The binder covers a surface of a bacterial PIN domain-containing protein where helices, strands and loops present hydrophobic side chains among charged ones. It is a helical minibinder of 67 residues.

Target sequence: MPVSPGGCFRKARKRQQRFWRGNRRRTVRKLKLYLDTSVWNFFFADDAPEKRDITKRFFDSTQEGSYEIFISEVVIREINDAPEPKKKALFDLVNKYAPVELEITEEADELTEFYMERGIIPKGKRDDAFHVAIATAHEMDAIITWNYQHLANLRKSELFNGVNLEKGYTKRLELVTPMEVSRYES

Starting binder: VSEKTLEELFDELLRELKAARRAGRDPEEVADAFLERNPSADAEFVYDVAYRYRAGWYEELFEGAAR

Predicted complex (target, then binder):
């Protein structure tokens, strides 16, 4: 009974690049990202085209499954204060990306007042502190914002997280820009 | 040619900070030299990135999520 010796010649393999992409999911757990109103606004910021384009790429990256995105009633209220036609464009954008809306809690209100008492945020900018308090109370991984002056800087990060720890919130909150998120993982 | 974008600045700065860590160099020196080569870059941003990198904030955020 003859058995034909089979040729062992393998065809050229496809490039491994596709295989690696299929196996290269970076995270087991999605990052929970709270987006303040500035991130939504900069999507349409024709007077700041570089930040606008970075913002648009950030939103594209949220569709890759590595992030959960969140807003709050503070964001909704701030959008409601915008004049038309910008208000409609912003709500259309929010509907498109469908972020989870976080509830404002008594804990977030109290934490906001502690931030204001410590002078972390000027009195006229209470909503900036409110974003941080809501994100903290809901255990977000980061706030995403373009607000360098009051939020996305090292000194403010230390001040907020110091109060957070003092008040029993042990999870660190990172305060970063859309650029840092989209470029660090690239 | 033209000025670097924010993204190009961030990528270059991170690369230089990673190299400096391996060489035991001070991240503040990296930021100083970087600003000399990139005079239009925002100095506050450059120092903030350097200090966040030294403190491990980027690693904590992104590696924490990978767990």
């Amino acid at each position: 009974m003859p058995v034909s010796p089979g040729g062992c010649f393998r065809k050229a393999r496809k490039r491994q690049q596709r295989f690696w992409r299929g196996n290269r999911r970076r995270t087991v757990r999605k990052l929970k990202l709270y987006l303040d109103t500035s991130v939504w606004n900069f999507f349409f910021a024709d007077d700041a085209p570089e930040k606008r384009d970075i913002t648009k790429r950030f939103f594209d990256s949220t569709q890759e499954g590595s992030y959960e995105i969140f807003i709050s009633e503070v964001v909704i209220r701030e959008i409601n204060d915008a004049p038309e036609p910008k208000k409609k464009a912003l709500f259309d954008l929010v509907n498109k990306y469908a972020p989870v809306e976080l509830e404002i809690t008594e804990e977030a209100d109290e934490l906001t007042e502690f931030y204001m008492e410590r002078g972390i945020i000027p009195k006229g900018k209470r909503d900036d502190a409110f974003h941080v308090a809501i994100a903290t109370a809901h255990e977000m991984d980061a706030i995403i914002t373009w607000n360098y002056q009051h939020l996305a800087n090292l000194r403010k990060s230390e001040l907020f997280n110091g109060v957070n720890l003092e008040k029993g919130y042990t999870k660190r909150l990172e305060l970063v820009t859309p650029m840092e998120v989209s470029r660090y993982e690239s | 040619v033209s000025e670097k974008t924010l993204e190009e600045l961030f990528d270059e700065l991170l690369r230089e900070l990673k190299a400096a860590r391996r060489a035991g160099r001070d991240p503040e020196e990296v930021a100083d030299a970087f600003l000399e080569r990139n005079p239009s870059a925002d100095a506050e941003f450059v120092y903030d990135v350097a200090y966040r990198y030294r403190a491990g904030w980027y690693e904590e955020l992104f590696e924490g999520a990978a767990r």

At the start, the binder's first helix lies against the target's E50, I54, R183 and Y184, its third against the target's Y148, L154 and M179, and its fourth against the target's L31, E174 and V181. All structures and outcomes here are computed predictions, not measurements. Each mutant is compared with the parent sequence, the best binder up to that point.

With F62L, the modelled interaction gets weaker. F62, in the fourth helix, rests against the target's L31, V181, Y184 and E185, whereas the mutant cannot be placed reliably. Leucine is hydrophobic too, but probably too small to span this patch.

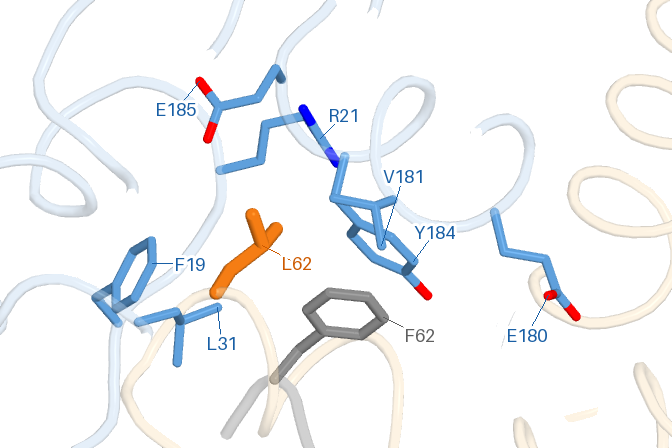
F62L near the target's L31, V181 and Y184, with the old side chain gray, the new one orange and target residues blue. Each close-up shows one of several predicted models, with close polar atoms joined by dashes; the description keeps to bonds found in a majority of the models.

Y53E and A55L together improve the modelled interface, and both enter the parent sequence. Neither third-helix position had a steady contact, and afterwards E53 only grazes the target's Y184. The binder shifts, however, letting its E44 backbone and D48 hydrogen-bond to the target's Y148. The benefit may be indirect and cannot be assigned to either substitution.

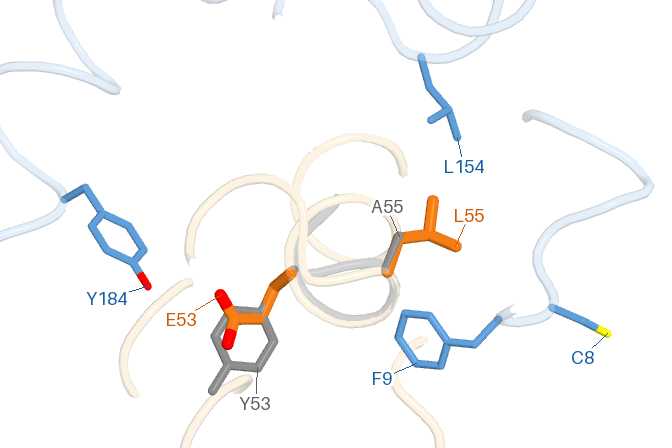
Y53E and A55L with the target's L154 and Y184.

Combining Y47F with F62L makes the modelled interaction much weaker, leaving no dependable pose. Y47 has no regular partner on the target, so the loss of F62's ring is again a plausible cause, though the missing hydroxyl may contribute.

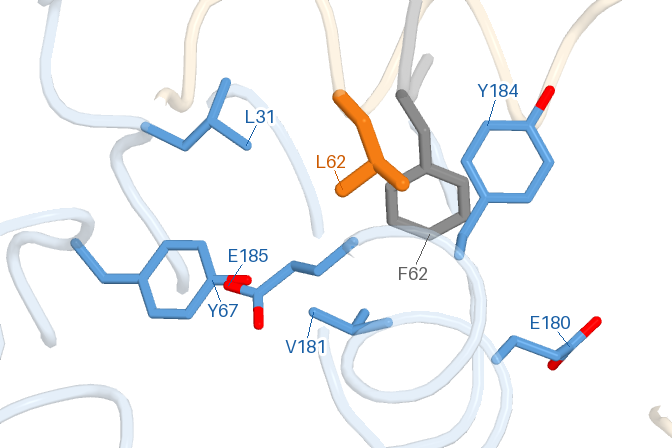
F62L beside the target's L31, V181 and Y184.

The modelled interface deteriorates sharply with E7Y and E44Y, and the binder's placement becomes uncertain. E7, in the first helix, forms salt bridges with the target's R57 and R183, which a neutral tyrosine cannot reproduce. E44 lies against the target's Y148, so the added bulk there could also matter.

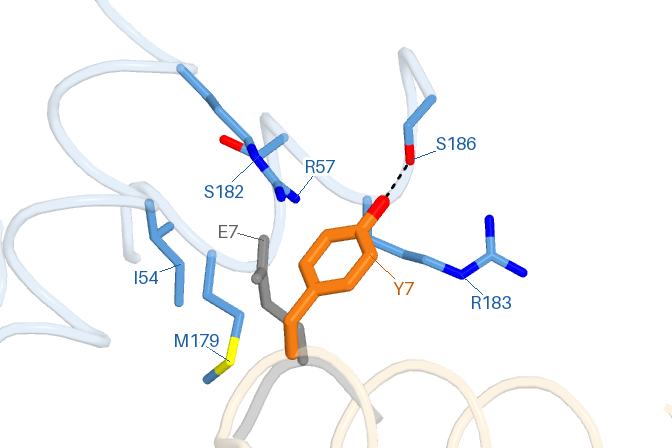
E7Y with the target's I54, R57 and R183.

L6A with E28Q gives a far weaker modelled interaction and no trustworthy pose. L6 packs against the target's E50 and K51, while E28, in the second helix, has no lasting contact. Shortening the leucine is the likelier cause, although the pair does not isolate it.

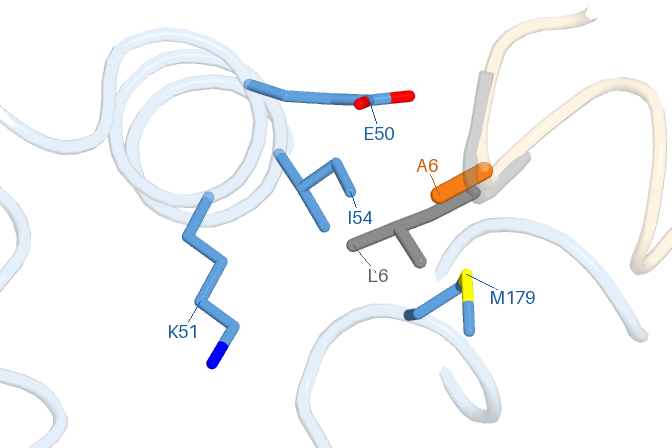
L6A among the target's E50, K51 and I54.

For R52L and R67I, the modelled interface deteriorates severely, and the complex is no longer well defined. R52 donates a hydrogen bond from the third helix to the backbone of the target's L175, which a leucine side chain cannot do. The terminal R67 only brushes the target's R26 and T27, so it seems the lesser suspect.

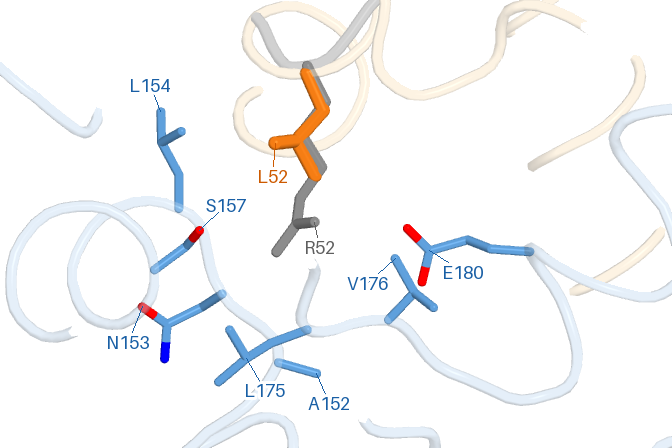
R52L near the target's L154, L175 and E180.

The modelled interaction also gets much weaker with E59D and A66F, which leave the pose unresolved. E59 just reaches the target's Y184, and A66, in the tail, the target's T27. Such marginal contacts do not explain the loss.

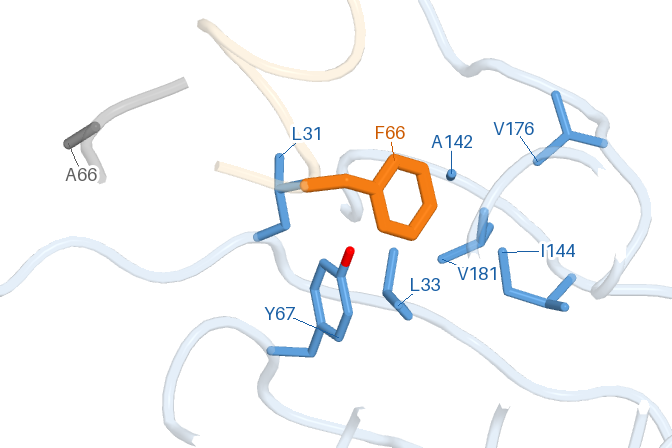
A66F with the target's L31, Y67 and V181.

Y58R alone makes the modelled interface deteriorate greatly. Y58, in the fourth helix, hydrogen-bonds to the target's E180 and packs against both E180 and Y184. Arginine might be expected to suit the glutamate, yet no reliable pose emerges, suggesting that the flat ring and its hydroxyl matter more than an opposite charge.

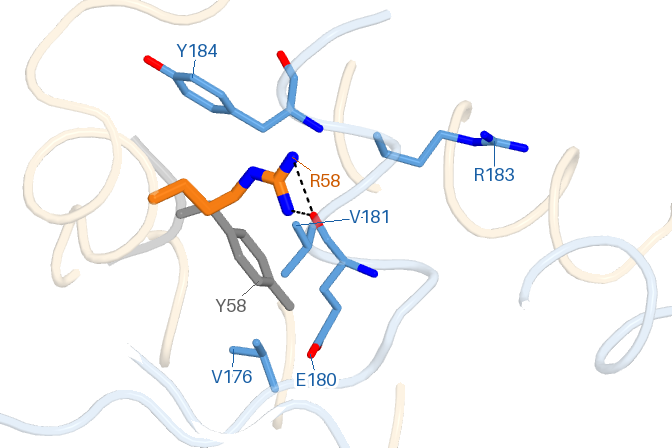
Y58R beside the target's E180 and Y184.

Pairing E44D with R52Q leaves the modelled interaction far weaker and the docking uncertain. Aspartate shortens the side chain against the target's Y148, and glutamine lacks the charge and reach of the arginine that bonds to the target's L175 backbone. Both replacements of R52 thus accompany large losses, but neither is made alone.

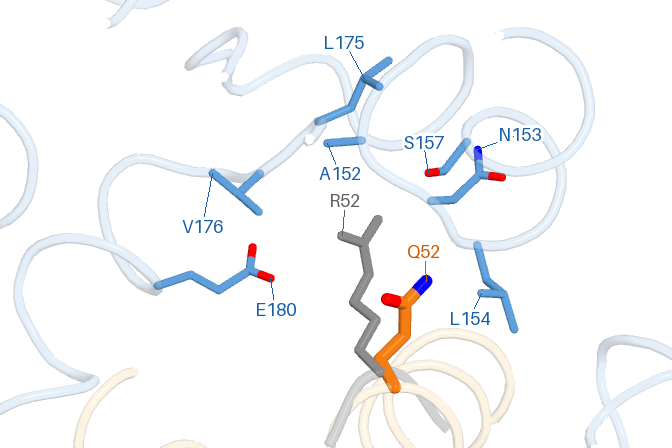
R52Q near the target's L154, L175 and E180.

A large deterioration of the modelled interface follows F45W and L55P, with no credible placement. Tryptophan may crowd the target's Y148 and M179, against which F45 sits. L55 has no steady contact, but proline lacks a backbone NH and could distort the third helix.

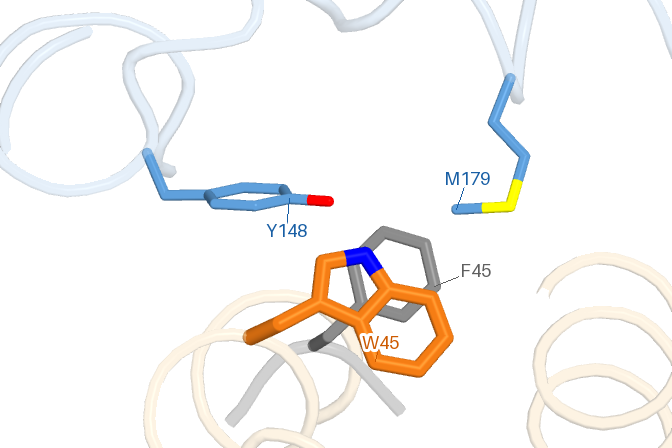
F45W with the target's Y148 and M179.

With W57H, the modelled interaction gets much stronger, and histidine is carried forward. W57, in the fourth helix, lies across the target's L154, E158, R172 and E174. H57 keeps the last two and adds a hydrogen bond to R172, so a compact polar ring appears better suited to this charged patch. The binder also moves: its D48 and R52 gain packing on the target's N153 and L154 respectively, while the hydrogen bonds to the target's Y148 are lost.

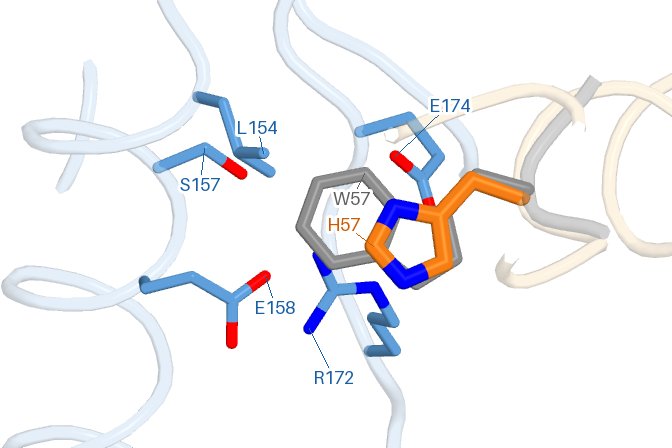
W57H among the target's L154, E158, R172 and E174.

A65T leaves the modelled interface essentially unchanged and is not retained. Threonine loses the tail's alanine contact with the target's L31, and the binder's Y51 leaves the target's L154. These small contacts seem dispensable here.

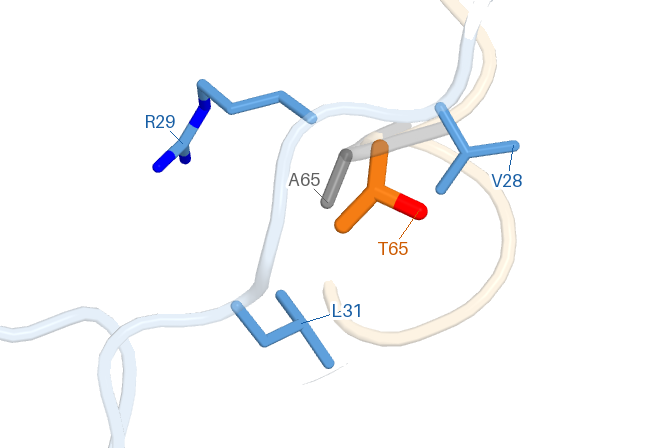
A65T near the target's V28, R29 and L31.

The modelled interaction becomes far weaker with D11L. Leucine trades a first-helix salt bridge to the target's R183 for packing on the target's Y184. The binder shifts, its E7 also loses R183, and its L14 loses Y184. One new hydrophobic contact apparently cannot repay the loss of both charge pairs with that arginine.

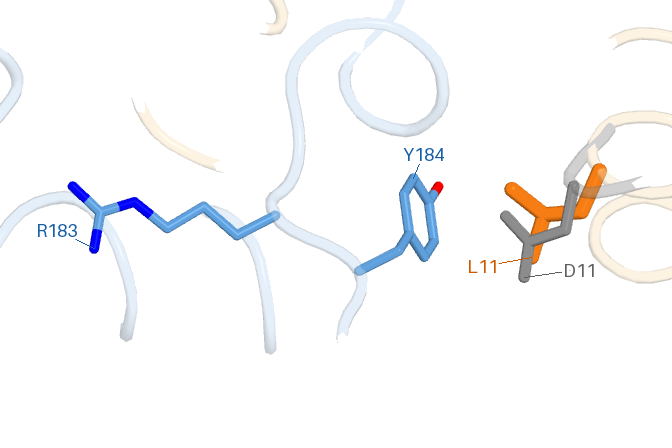
D11L with the target's R183 and Y184.

Under L6R, the modelled interface deteriorates markedly. The backbone hydrogen bond to the target's E50 survives, but the side chain leaves the target's E50 and K51 for its Y148 and M179. The binder's R52 also loses a salt bridge it had by now formed with the target's E180. Together with L6A, this suggests a preference for a medium-sized hydrophobic residue.

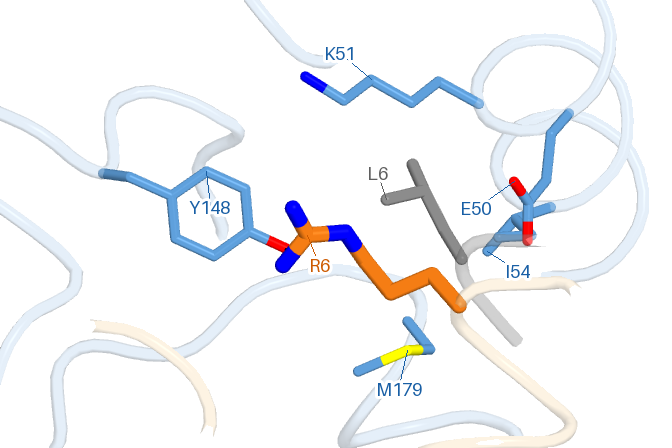
L6R among the target's E50, K51, Y148 and M179.

F45K makes little difference to the modelled interaction, and the parent sequence stands. Lysine still packs on the target's Y148 and exchanges the M179 contact for a salt bridge to the target's E180, while the binder's Y51 loses the target's L154. Gains and losses seem to balance, so a ring is not essential here.

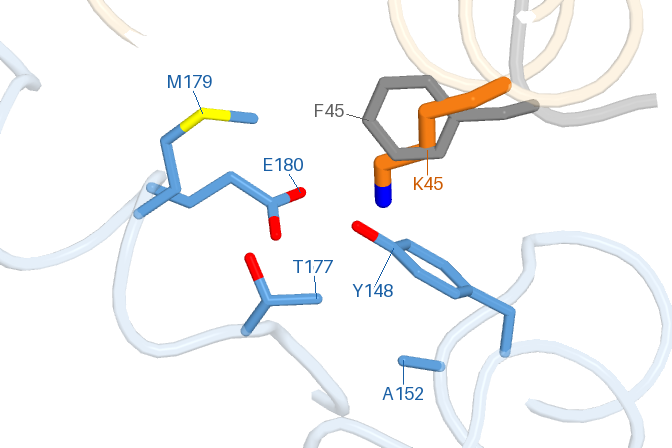
F45K beside the target's Y148, M179 and E180.

The modelled interface improves with P27L and A65I, and both are kept. Position 27, in the second helix, stays clear of the target, while I65 keeps the contact with the target's L31 using a larger hydrophobic side chain. Elsewhere, the binder's E44 regains its bond to the target's Y148, and R52 exchanges its salt bridge to the target's E180 for a hydrogen bond to the target's A152 backbone. Closer tail packing may help, but the substitutions are not separated.

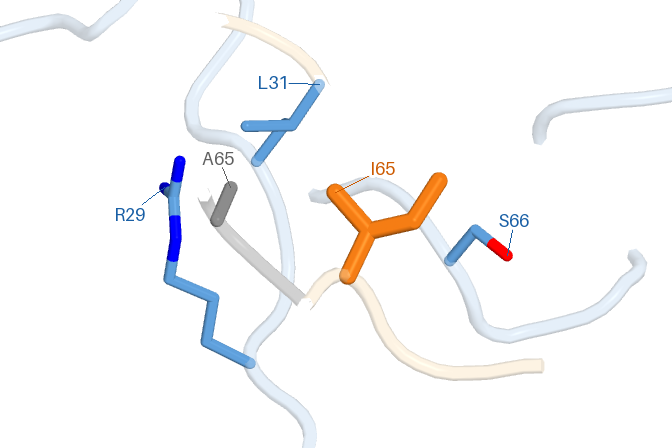
A65I with the target's R29, L31 and S66.

E53D with E59K makes the modelled interaction much weaker. In this parent, E53 hydrogen-bonds to the target's Y184, which the shorter aspartate no longer reaches, and the binder's K18 loses Y184 as well. K59 skims Y184 just as E59 did, though its reversed charge may share responsibility.

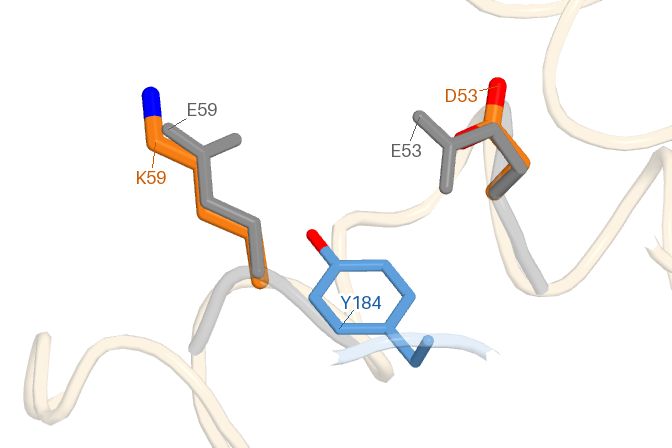
E53D and E59K around the target's Y184.

The best design therefore carries P27L, Y53E, A55L, W57H and A65I. Its predicted interface is confident and far better than the starting one.

Final binder: VSEKTLEELFDELLRELKAARRAGRDLEEVADAFLERNPSADAEFVYDVAYRERLGHYEELFEGIAR

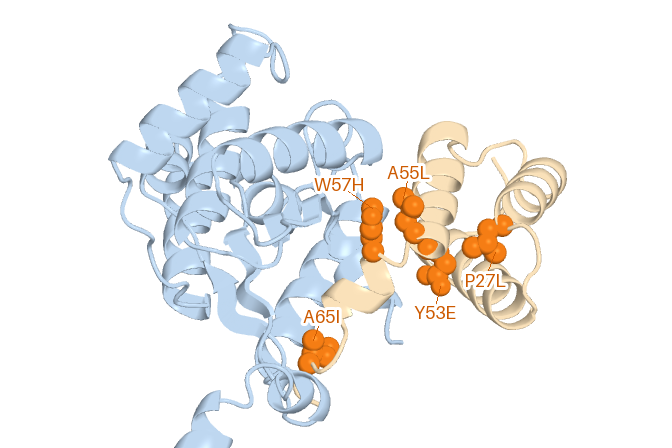
The final complex, with the target pale blue, the binder pale orange and side chains that differ from the start as orange spheres.

Against this target, the predictions favor a binder that matches each patch's chemistry. Single substitutions give the clearest evidence: leucine at binder position 6 beside the target's E50 and I54, an acid at 11 for the target's R183, histidine at 57 for the target's R172, tyrosine at 58 for the target's E180 and Y184, and phenylalanine at 62 over the target's L31 and V181. Paired substitutions support, less firmly, an acid at 7, arginine at 52 for bonds to the target's backbone, glutamate at 53 to reach the target's Y184, and isoleucine at 65. Position 45 accepts phenylalanine or lysine. The predictions argue against removing the acids facing the target's R183, shrinking F62, placing arginine at 6 or 58, and, tentatively, putting proline in the third helix.